User: The target is a putative redox protein from Alphaproteobacteria, with this sequence: MSDGDTLDLRGLKCPLPVLRLRKHLRDLASGAKIRIETTDPLAVIDIPHFCQEAGHPLISNEAVDGGHAFVIEKA

The starting binder is this antibody Fv: VH: QVQLVQSGAEVKKPGSSVKVSCKASGGTFSVFYHHWVRQAPGQGLEWMGEIVTITGKTDYNQRFKGRVTITADESTSTAYMELSSLRSEDTAVYYCARLYTYSGETLSDIWGQGTLVTVSS VL: DIVMTQTPLSLSVTPGQPASISCRSSQSVEDEDGDILLHWYLQKPGQSPQLLIYELSNRFSGVPDRFSGSGSGTDFTLKISRVEAEDVGVYYCMQRLYEPYTFGQGTKLEIK

The predicted pose of the binder on its target:
């Protein structure tokens, strides 16, 4: 998997989207970006909350077919 | 600290229904799946189902097959589990829980104190 | 449904001695990223279950380091290096990958 690519988290329920995001961010260099796609209804709360607490800028949050897509920058 | 406080013990007759409440207190930014797990006397743990409070979406263990209904009232931070057509084998302690979940970077796993439901004639 | 099978169902241990509890799943509980969503709970007498080990081998906050989890494939083990009186209770493994989430039958730990 390429660094900074899209991570497909569709179909996963809390806490898995945050777990997967945190795991993949750990392996990214500072400044790298990752796009994630989710369908979990809680993701619109959990992902921004994780980003805020962990200090990773949340670049975008867009509704997409069946869920939400987020872009996060590794701090 | 977030706590889950359940309604008190109940004694029910076969064929009736029971509705157990589970109120979340001590935290205002926690939005979670609320799970229900039961434990018959001297037996193991059995997952019954879950609800996400924002949407009201539920998923149930199929072995309860239309007898369990899980609801939530977001305004009071309270989840409910109703079990219908009660039988003696439904005698159990019923727990609500927020299983293995993150709030930000903090992992939590929180259980209510349990509600004993006794089904007897 | 994923069946979780624990052995033994009961265990009597002299204080200070090790204990080992086995859990077998009827199918893999490993997700696409290689994370094993196998957890261990302890239910002390008269209490609600409490999380002990998460994701195979990670100790939950406040859990002493004498507890460890391991395994691969469908075979998992909880070990207590030196059993203490406060460790009495029923231990459950649980898989959280596929609904319905399922628990093992429990292993009751007693002190001799």
């Amino acid at each position: 998997m390429s660094d900074g690519d899209t991570l497909d988290l569709r179909g996963l329920k809390c806490p898995l989207p945050v777990l997967r995001l945190r795991k993949h961010l750990r392996d990214l260099a500072s400044g790298a970006k990752i796009r994630i796609e989710t369908t979990d209804p809680l993701a619109v709360i959990d992902i921004p909350h994780f980003c805020q607490e962990a200090g990773h800028p949340l670049i975008s949050n867009e509704a997409v077919d069946g869920g939400h897509a987020f872009v996060i920058e590794k701090a | 600290q977030v706590q889950l406080v359940q309604s008190g013990a109940e004694v029910k007759k076969p064929g009736s229904s029971v509705k157990v409440s589970c109120k979340a207190s001590g935290g205002t930014f926690s939005v979670f799946y609320h799970h229900w797990v039961r434990q018959a006397p001297g037996q193991g743990l059995e997952w019954m189902g879950e609800i996400v409070t924002i949407t009201g979406k539920t998923d149930y263990n199929q072995r309860f097959k239309g007898r369990v209904t899980i609801t939530a009232d977001e305004s009071t931070s309270t989840a409910y589990m109703e079990l219908s057509s009660l039988r003696s084998e439904d005698t159990a302690v019923y727990y609500c829980a927020r299983l293995y979940t993150y709030s930000g970077e903090t992992l939590s796993d929180i259980w209510g104190q349990g509600t004993l439901v006794t089904v007897s004639s | 449904d994923i069946v979780m099978t624990q052995t033994p169902l009961s265990l009597s241990v002299t204080p200070g001695q090790p204990a080992s509890i086995s859990c077998r799943s009827s199918q893999s509980v490993e997700d696409e990223d290689g994370d094993i969503l196998l957890h261990w709970y302890l239910q002390k007498p008269g209490q609600s279950p409490q999380l002990l080990i998460y994701e195979l081998s990670n100790r939950f906050s406040g859990v002493p380091d004498r507890f460890s989890g391991s395994g691969s494939g469908t075979d998992f083990t909880l070990k207590i290096s030196r059993v203490e009186a406060e460790d009495v209770g029923v231990y459950y493994c649980m898989q959280r990958l596929y609904e319905p989430y399922t628990f093992g039958q429990g292993t009751k730990l007693e002190i001799k």

Where do they meet?

Advisor: All structures and binding outcomes here are computed rather than measured. Numbering is sequential along each chain; H: and L: mark the binder's heavy and light chains, and target residues have no prefix.

The heavy chain covers a hydrophobic patch of P41, L42 and I45, beside acidic D40 and D46. H:E50, H:D59 and L:E99 form salt bridges with K13, while CDR-L1 meets a helix bearing L16, R20 and K23. Each round is compared with the template, the best design so far.

User: Do T to E at position H:55 and E to P at position L:99 give better affinity?

Advisor: No, predicted affinity is about equal, so the template stays. H:E55 rests against P41, which threonine only grazed, while proline gives up the L:E99 salt bridge to K13. Either that bridge is dispensable or the mutations offset each other.

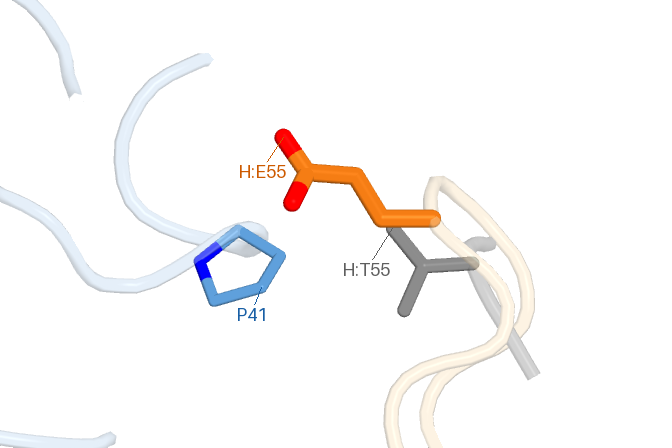
T to E at position H:55 beside P41, with old side chains gray, new ones orange and target residues blue. Dashes in these pictures mark polar contacts in a single prediction; only those that persist from model to model count as bonds in the text.

User: How do K to T at position H:57 and Y to R at position H:100 alter the interaction?

Advisor: They leave the predicted interaction essentially unaltered, and neither is kept. Threonine removes a positive charge near K13, but arginine largely loses the tyrosine's contact with P15. Relieved repulsion may be balanced by poorer packing.

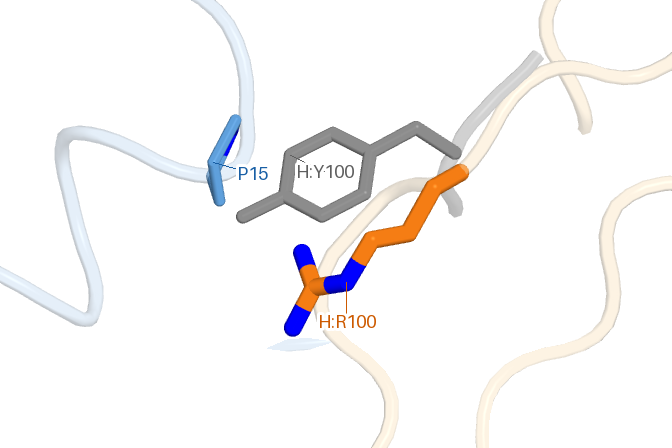
Y to R at position H:100 near P15, with the old binder overlaid on the new pose.

User: With V to N at position H:31 and E to R at position H:105, does the variant bind less or more avidly?

Advisor: More avidly, by prediction, and it becomes the template. H:N31 keeps valine's contact with I45 but not L42. In CDR-H3, H:105 moves from F50 and A54 to E53, while H:Y102 gains V18 and F50. A positive side chain may suit acidic E53, though neither mutation can be credited separately.

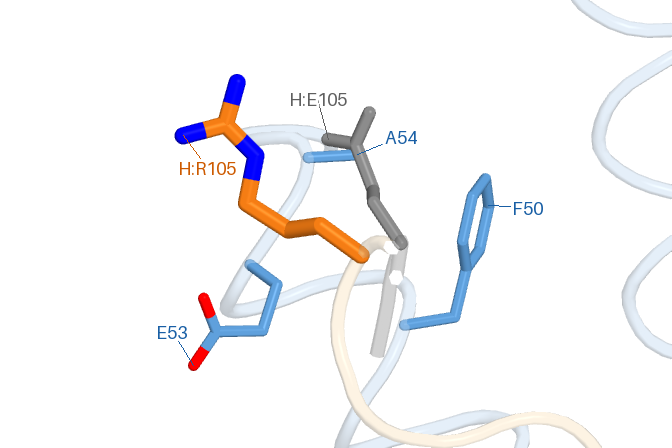
E to R at position H:105, with F50, E53 and A54.

User: Label Y to R at position H:33 with D to F at position L:35 as gain, loss or neutral.

Advisor: A predicted gain, and both carry forward. H:R33 replaces tyrosine's hydrogen bond to D40 with a salt bridge, despite lying near positive K13. L:F35 trades salt bridges with R20 and K23 for packing against L16, L19, R20 and K23. The leucines and the long carbon stems of those basic residues plausibly make a good seat for a ring.

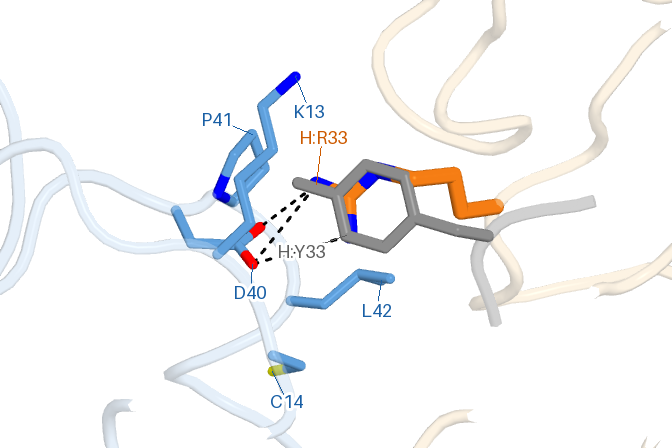
Y to R at position H:33, with K13, D40 and L42.

User: Characterise the outcome of E to Q at position H:50 and V to L at position H:52.

Advisor: Predicted binding is greatly impaired, so the template stands. Neutral glutamine loses the salt bridge to K13, whereas leucine touches P41 and L42 as valine did. The missing charge seems the likelier cause, although leucine's bulk could contribute.

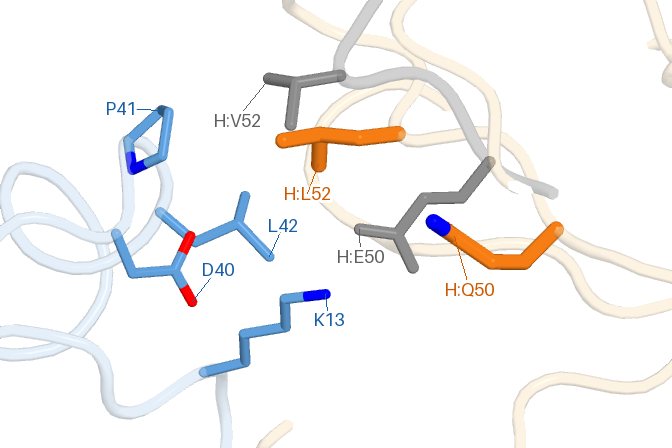
E to Q at position H:50 and V to L at position H:52, with K13, P41 and L42.

User: Do R to H at position H:33 and T to Y at position H:55 give better affinity?

Advisor: No, modelled affinity is far poorer, and both are dropped. Histidine still touches K13 and L42, but offers D40 a hydrogen bond in place of a salt bridge. Tyrosine, like threonine, lies against P41. Weaker pairing with D40 may matter, as may the larger residue at H:55.

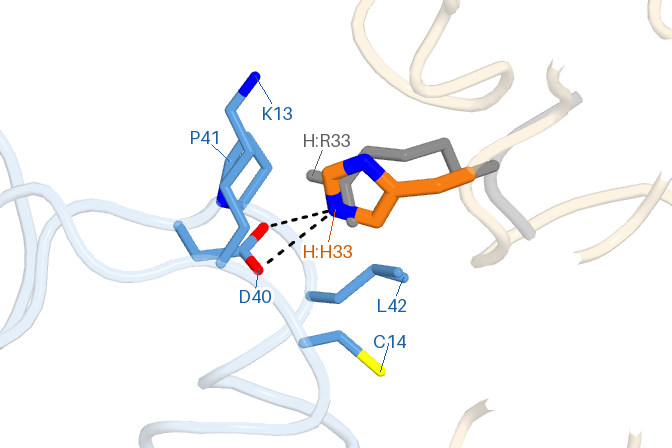
R to H at position H:33, with K13, D40 and L42.

User: How do D to G at position L:31 and E to P at position L:55 alter the interaction?

Advisor: The predicted interaction is diminished, so neither stays. Glycine removes a salt bridge to R20, neighbouring L:E32 loses its own, and L:D33 loses its hydrogen bond to H24. L:E55 only skimmed P15 and L19, and proline makes no lasting contact. This suggests a loosened CDR-L1 grip on the helix.

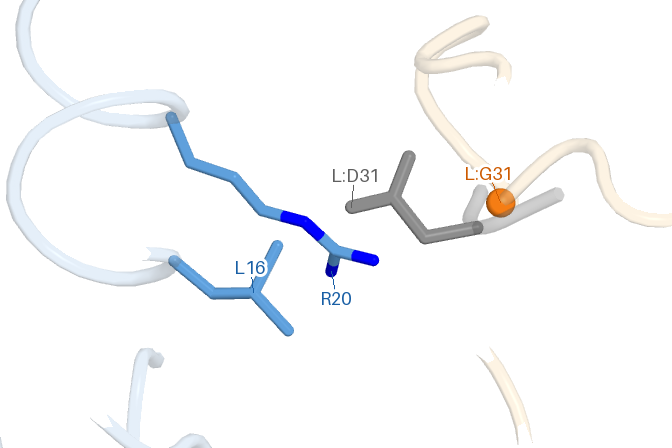
D to G at position L:31, with L16 and R20.

User: With T to D at position H:55 and L to M at position L:37, is binding less or more avid?

Advisor: More avid in the prediction, making this the template. Aspartate keeps the contact with P41, and adjacent H:I54 now meets P41 and L42. Leucine at L:37 reached only L16; the longer, flexible methionine covers P15 too. Better hydrophobic coverage in either place could explain the gain.

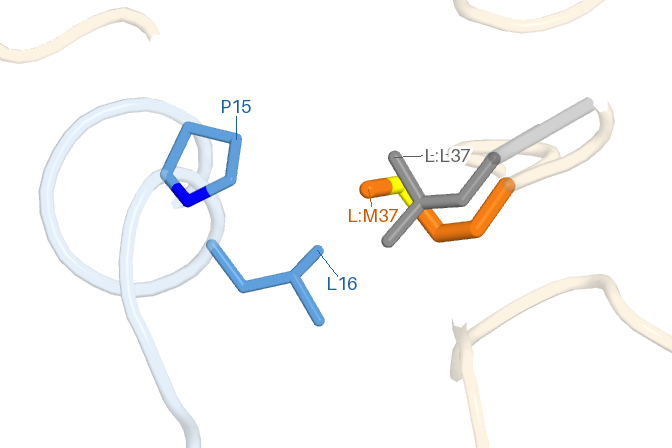
L to M at position L:37, with P15 and L16.

User: Is T to L at position H:101 with Y to F at position H:102 a gain, a loss or neutral?

Advisor: Neutral, as computed, so the template is unchanged. Leucine loses threonine's faint contact with C14 and P15. Phenylalanine, lacking the hydroxyl, gives up a hydrogen bond to E53 but keeps V18 and adds P15, perhaps an even exchange.

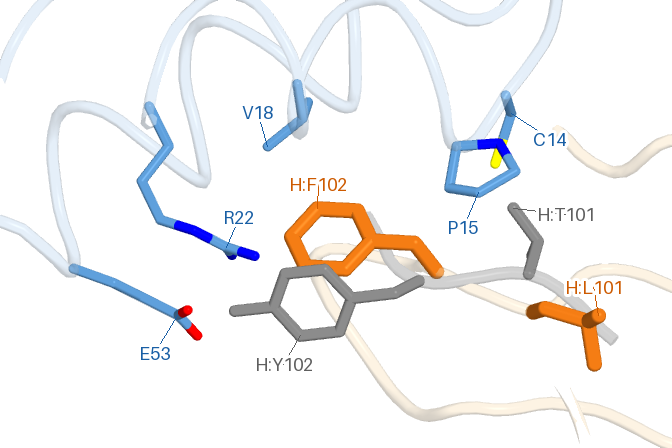
T to L at position H:101 and Y to F at position H:102, with P15, V18 and E53.

User: Characterise the outcome of F to M at position L:35 and M to N at position L:37.

Advisor: Predicted binding is severely impaired, and both are discarded. The variant cannot be placed reliably on the target, so its contacts are unknown. In the template, L:F35 covers L19, R20 and K23, and L:M37 covers P15 and L16. Losing the ring and putting a polar amide by that hydrophobic surface may undo the packing.

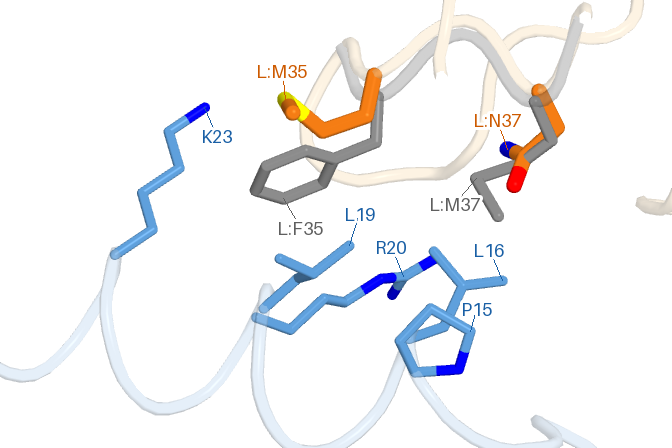
F to M at position L:35 and M to N at position L:37, overlaid on the earlier pose, with P15, L16, L19, R20 and K23.

User: Do I to L at position H:54 and R to E at position H:105 give better affinity?

Advisor: No, expected affinity is about equal, and the template holds. Leucine only brushes P41 and L42, where isoleucine sat firmly. The template's H:R105 lies against I45 and H49 and pairs with D46; glutamate instead meets E53 and A54, with a backbone hydrogen bond to E53. The loop seems able to accommodate either charge.

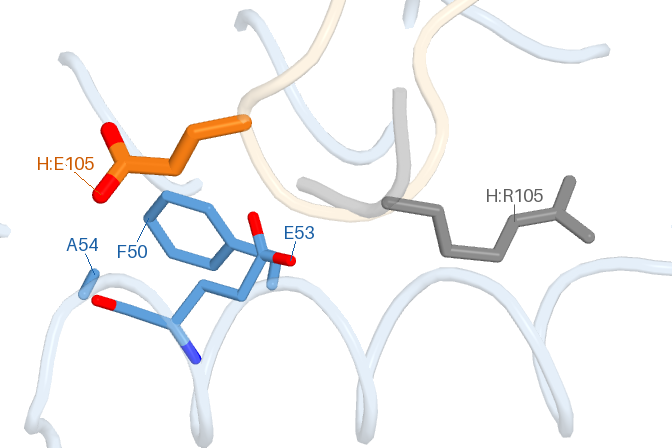
R to E at position H:105 near F50, E53 and A54, with the old binder overlaid on the new pose.

User: How do R to Y at position H:33 and M to L at position L:37 alter the interaction?

Advisor: The modelled interaction is diminished, so arginine and methionine remain. Restoring these starting residues reduces the D40 salt bridge to a hydrogen bond and removes the contact of L:37 with P15. Either loss could be responsible.

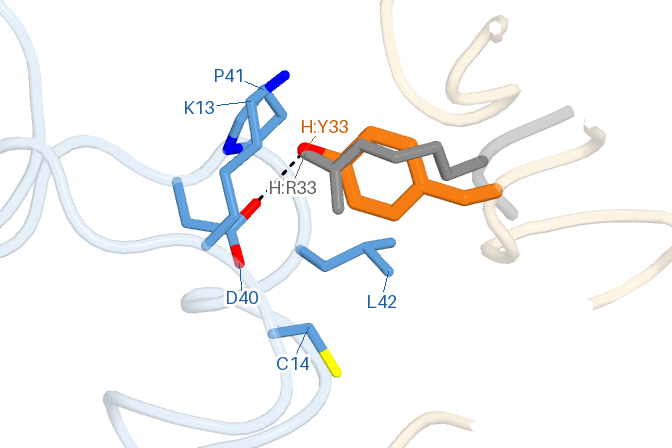
R to Y at position H:33, with K13, D40 and L42.

User: With H to Y at position H:34 and K to S at position H:57, is binding less or more avid?

Advisor: More avid, by prediction, and both join the template. Serine removes the positive charge near K13 and just grazes P41. Neither residue at H:34 makes steady contact with the target, so direct contacts cannot explain any effect there. Elsewhere, H:T101 gains P15, and H:S103 gains V18 and L19. Charge relief may help, although the earlier pair containing H:T57 brought no net gain.

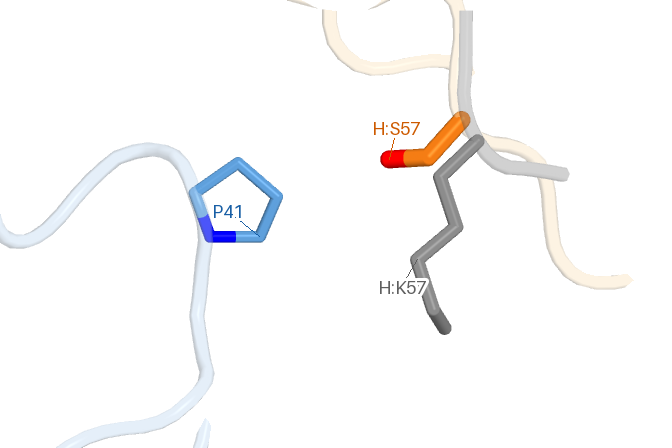
K to S at position H:57, with P41.

User: Label R to Y at position H:33 with L to D at position H:107 as gain, loss or neutral.

Advisor: A predicted loss, and neither is kept. Tyrosine again exchanges the D40 salt bridge for a hydrogen bond. H:107 has no stable target contact before or after, yet H:T101 and H:S103 lose their packing, so aspartate may also disturb CDR-H3.

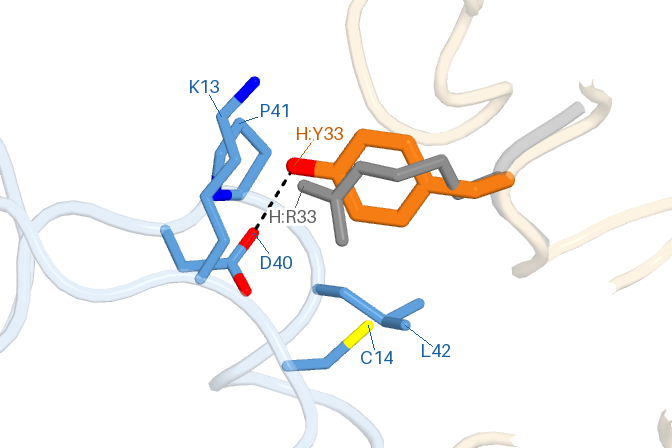
R to Y at position H:33, with K13, D40 and L42.

User: Characterise the outcome of R to A at position H:105 and Y to H at position L:101.

Advisor: Predicted binding is impaired, so the template stays. Alanine gives up I45, H49 and the D46 salt bridge, scarcely reaching E53. Histidine loses tyrosine's marginal contact with K13. Since glutamate was tolerated at H:105, reach may count for more than charge.

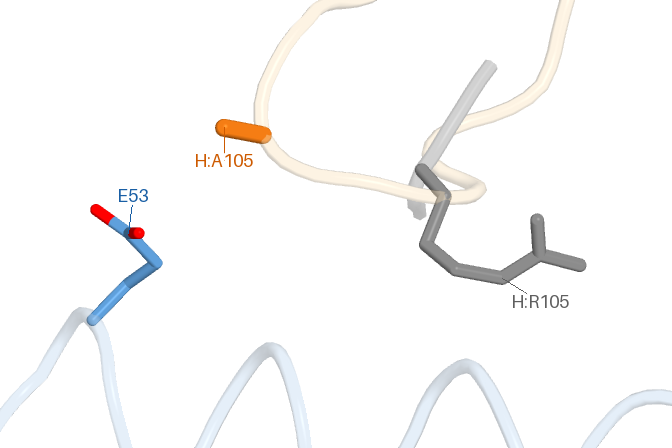
R to A at position H:105 near E53, with the old binder overlaid on the new pose.

User: Which design is best overall?

Advisor: The template carrying H:N31, H:R33, H:Y34, H:D55, H:S57, H:R105, L:F35 and L:M37, which is predicted to bind far better than the start and has a confidently modelled interface.

Its sequence is: VH: QVQLVQSGAEVKKPGSSVKVSCKASGGTFSNFRYHWVRQAPGQGLEWMGEIVTIDGSTDYNQRFKGRVTITADESTSTAYMELSSLRSEDTAVYYCARLYTYSGRTLSDIWGQGTLVTVSS VL: DIVMTQTPLSLSVTPGQPASISCRSSQSVEDEDGFIMLHWYLQKPGQSPQLLIYELSNRFSGVPDRFSGSGSGTDFTLKISRVEAEDVGVYYCMQRLYEPYTFGQGTKLEIK

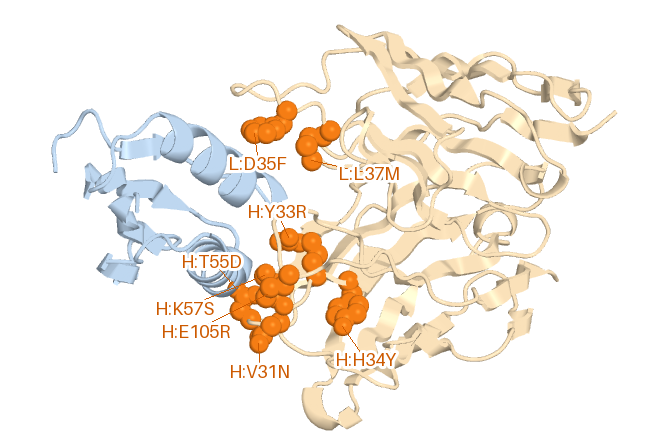
The final complex, with the target pale blue, the binder pale orange and mutated side chains as orange spheres.

User: What does this target want from a binder?

Advisor: The predictions favor matched charges around hydrophobic packing, though paired mutations make each position's role an inference. K13 takes acids at H:50, H:59 and, seemingly less critically, L:99. D40 favors arginine at H:33, and R20 favors the acidic run from L:31 to L:33.

For packing, the predictions favor an aromatic ring at L:35 against L19, R20 and K23, and methionine at L:37 over P15 and L16. Aliphatic H:V52 and H:I54 cover P41, L42 and I45, while H:105 appears to suit a long side chain and H:57 a small, neutral one.

They argue against neutralising H:E50, replacing H:R33 with tyrosine or histidine, stripping the acid from L:31, cutting H:105 to alanine, or exchanging the L:F35 and L:M37 pair for smaller, more polar residues.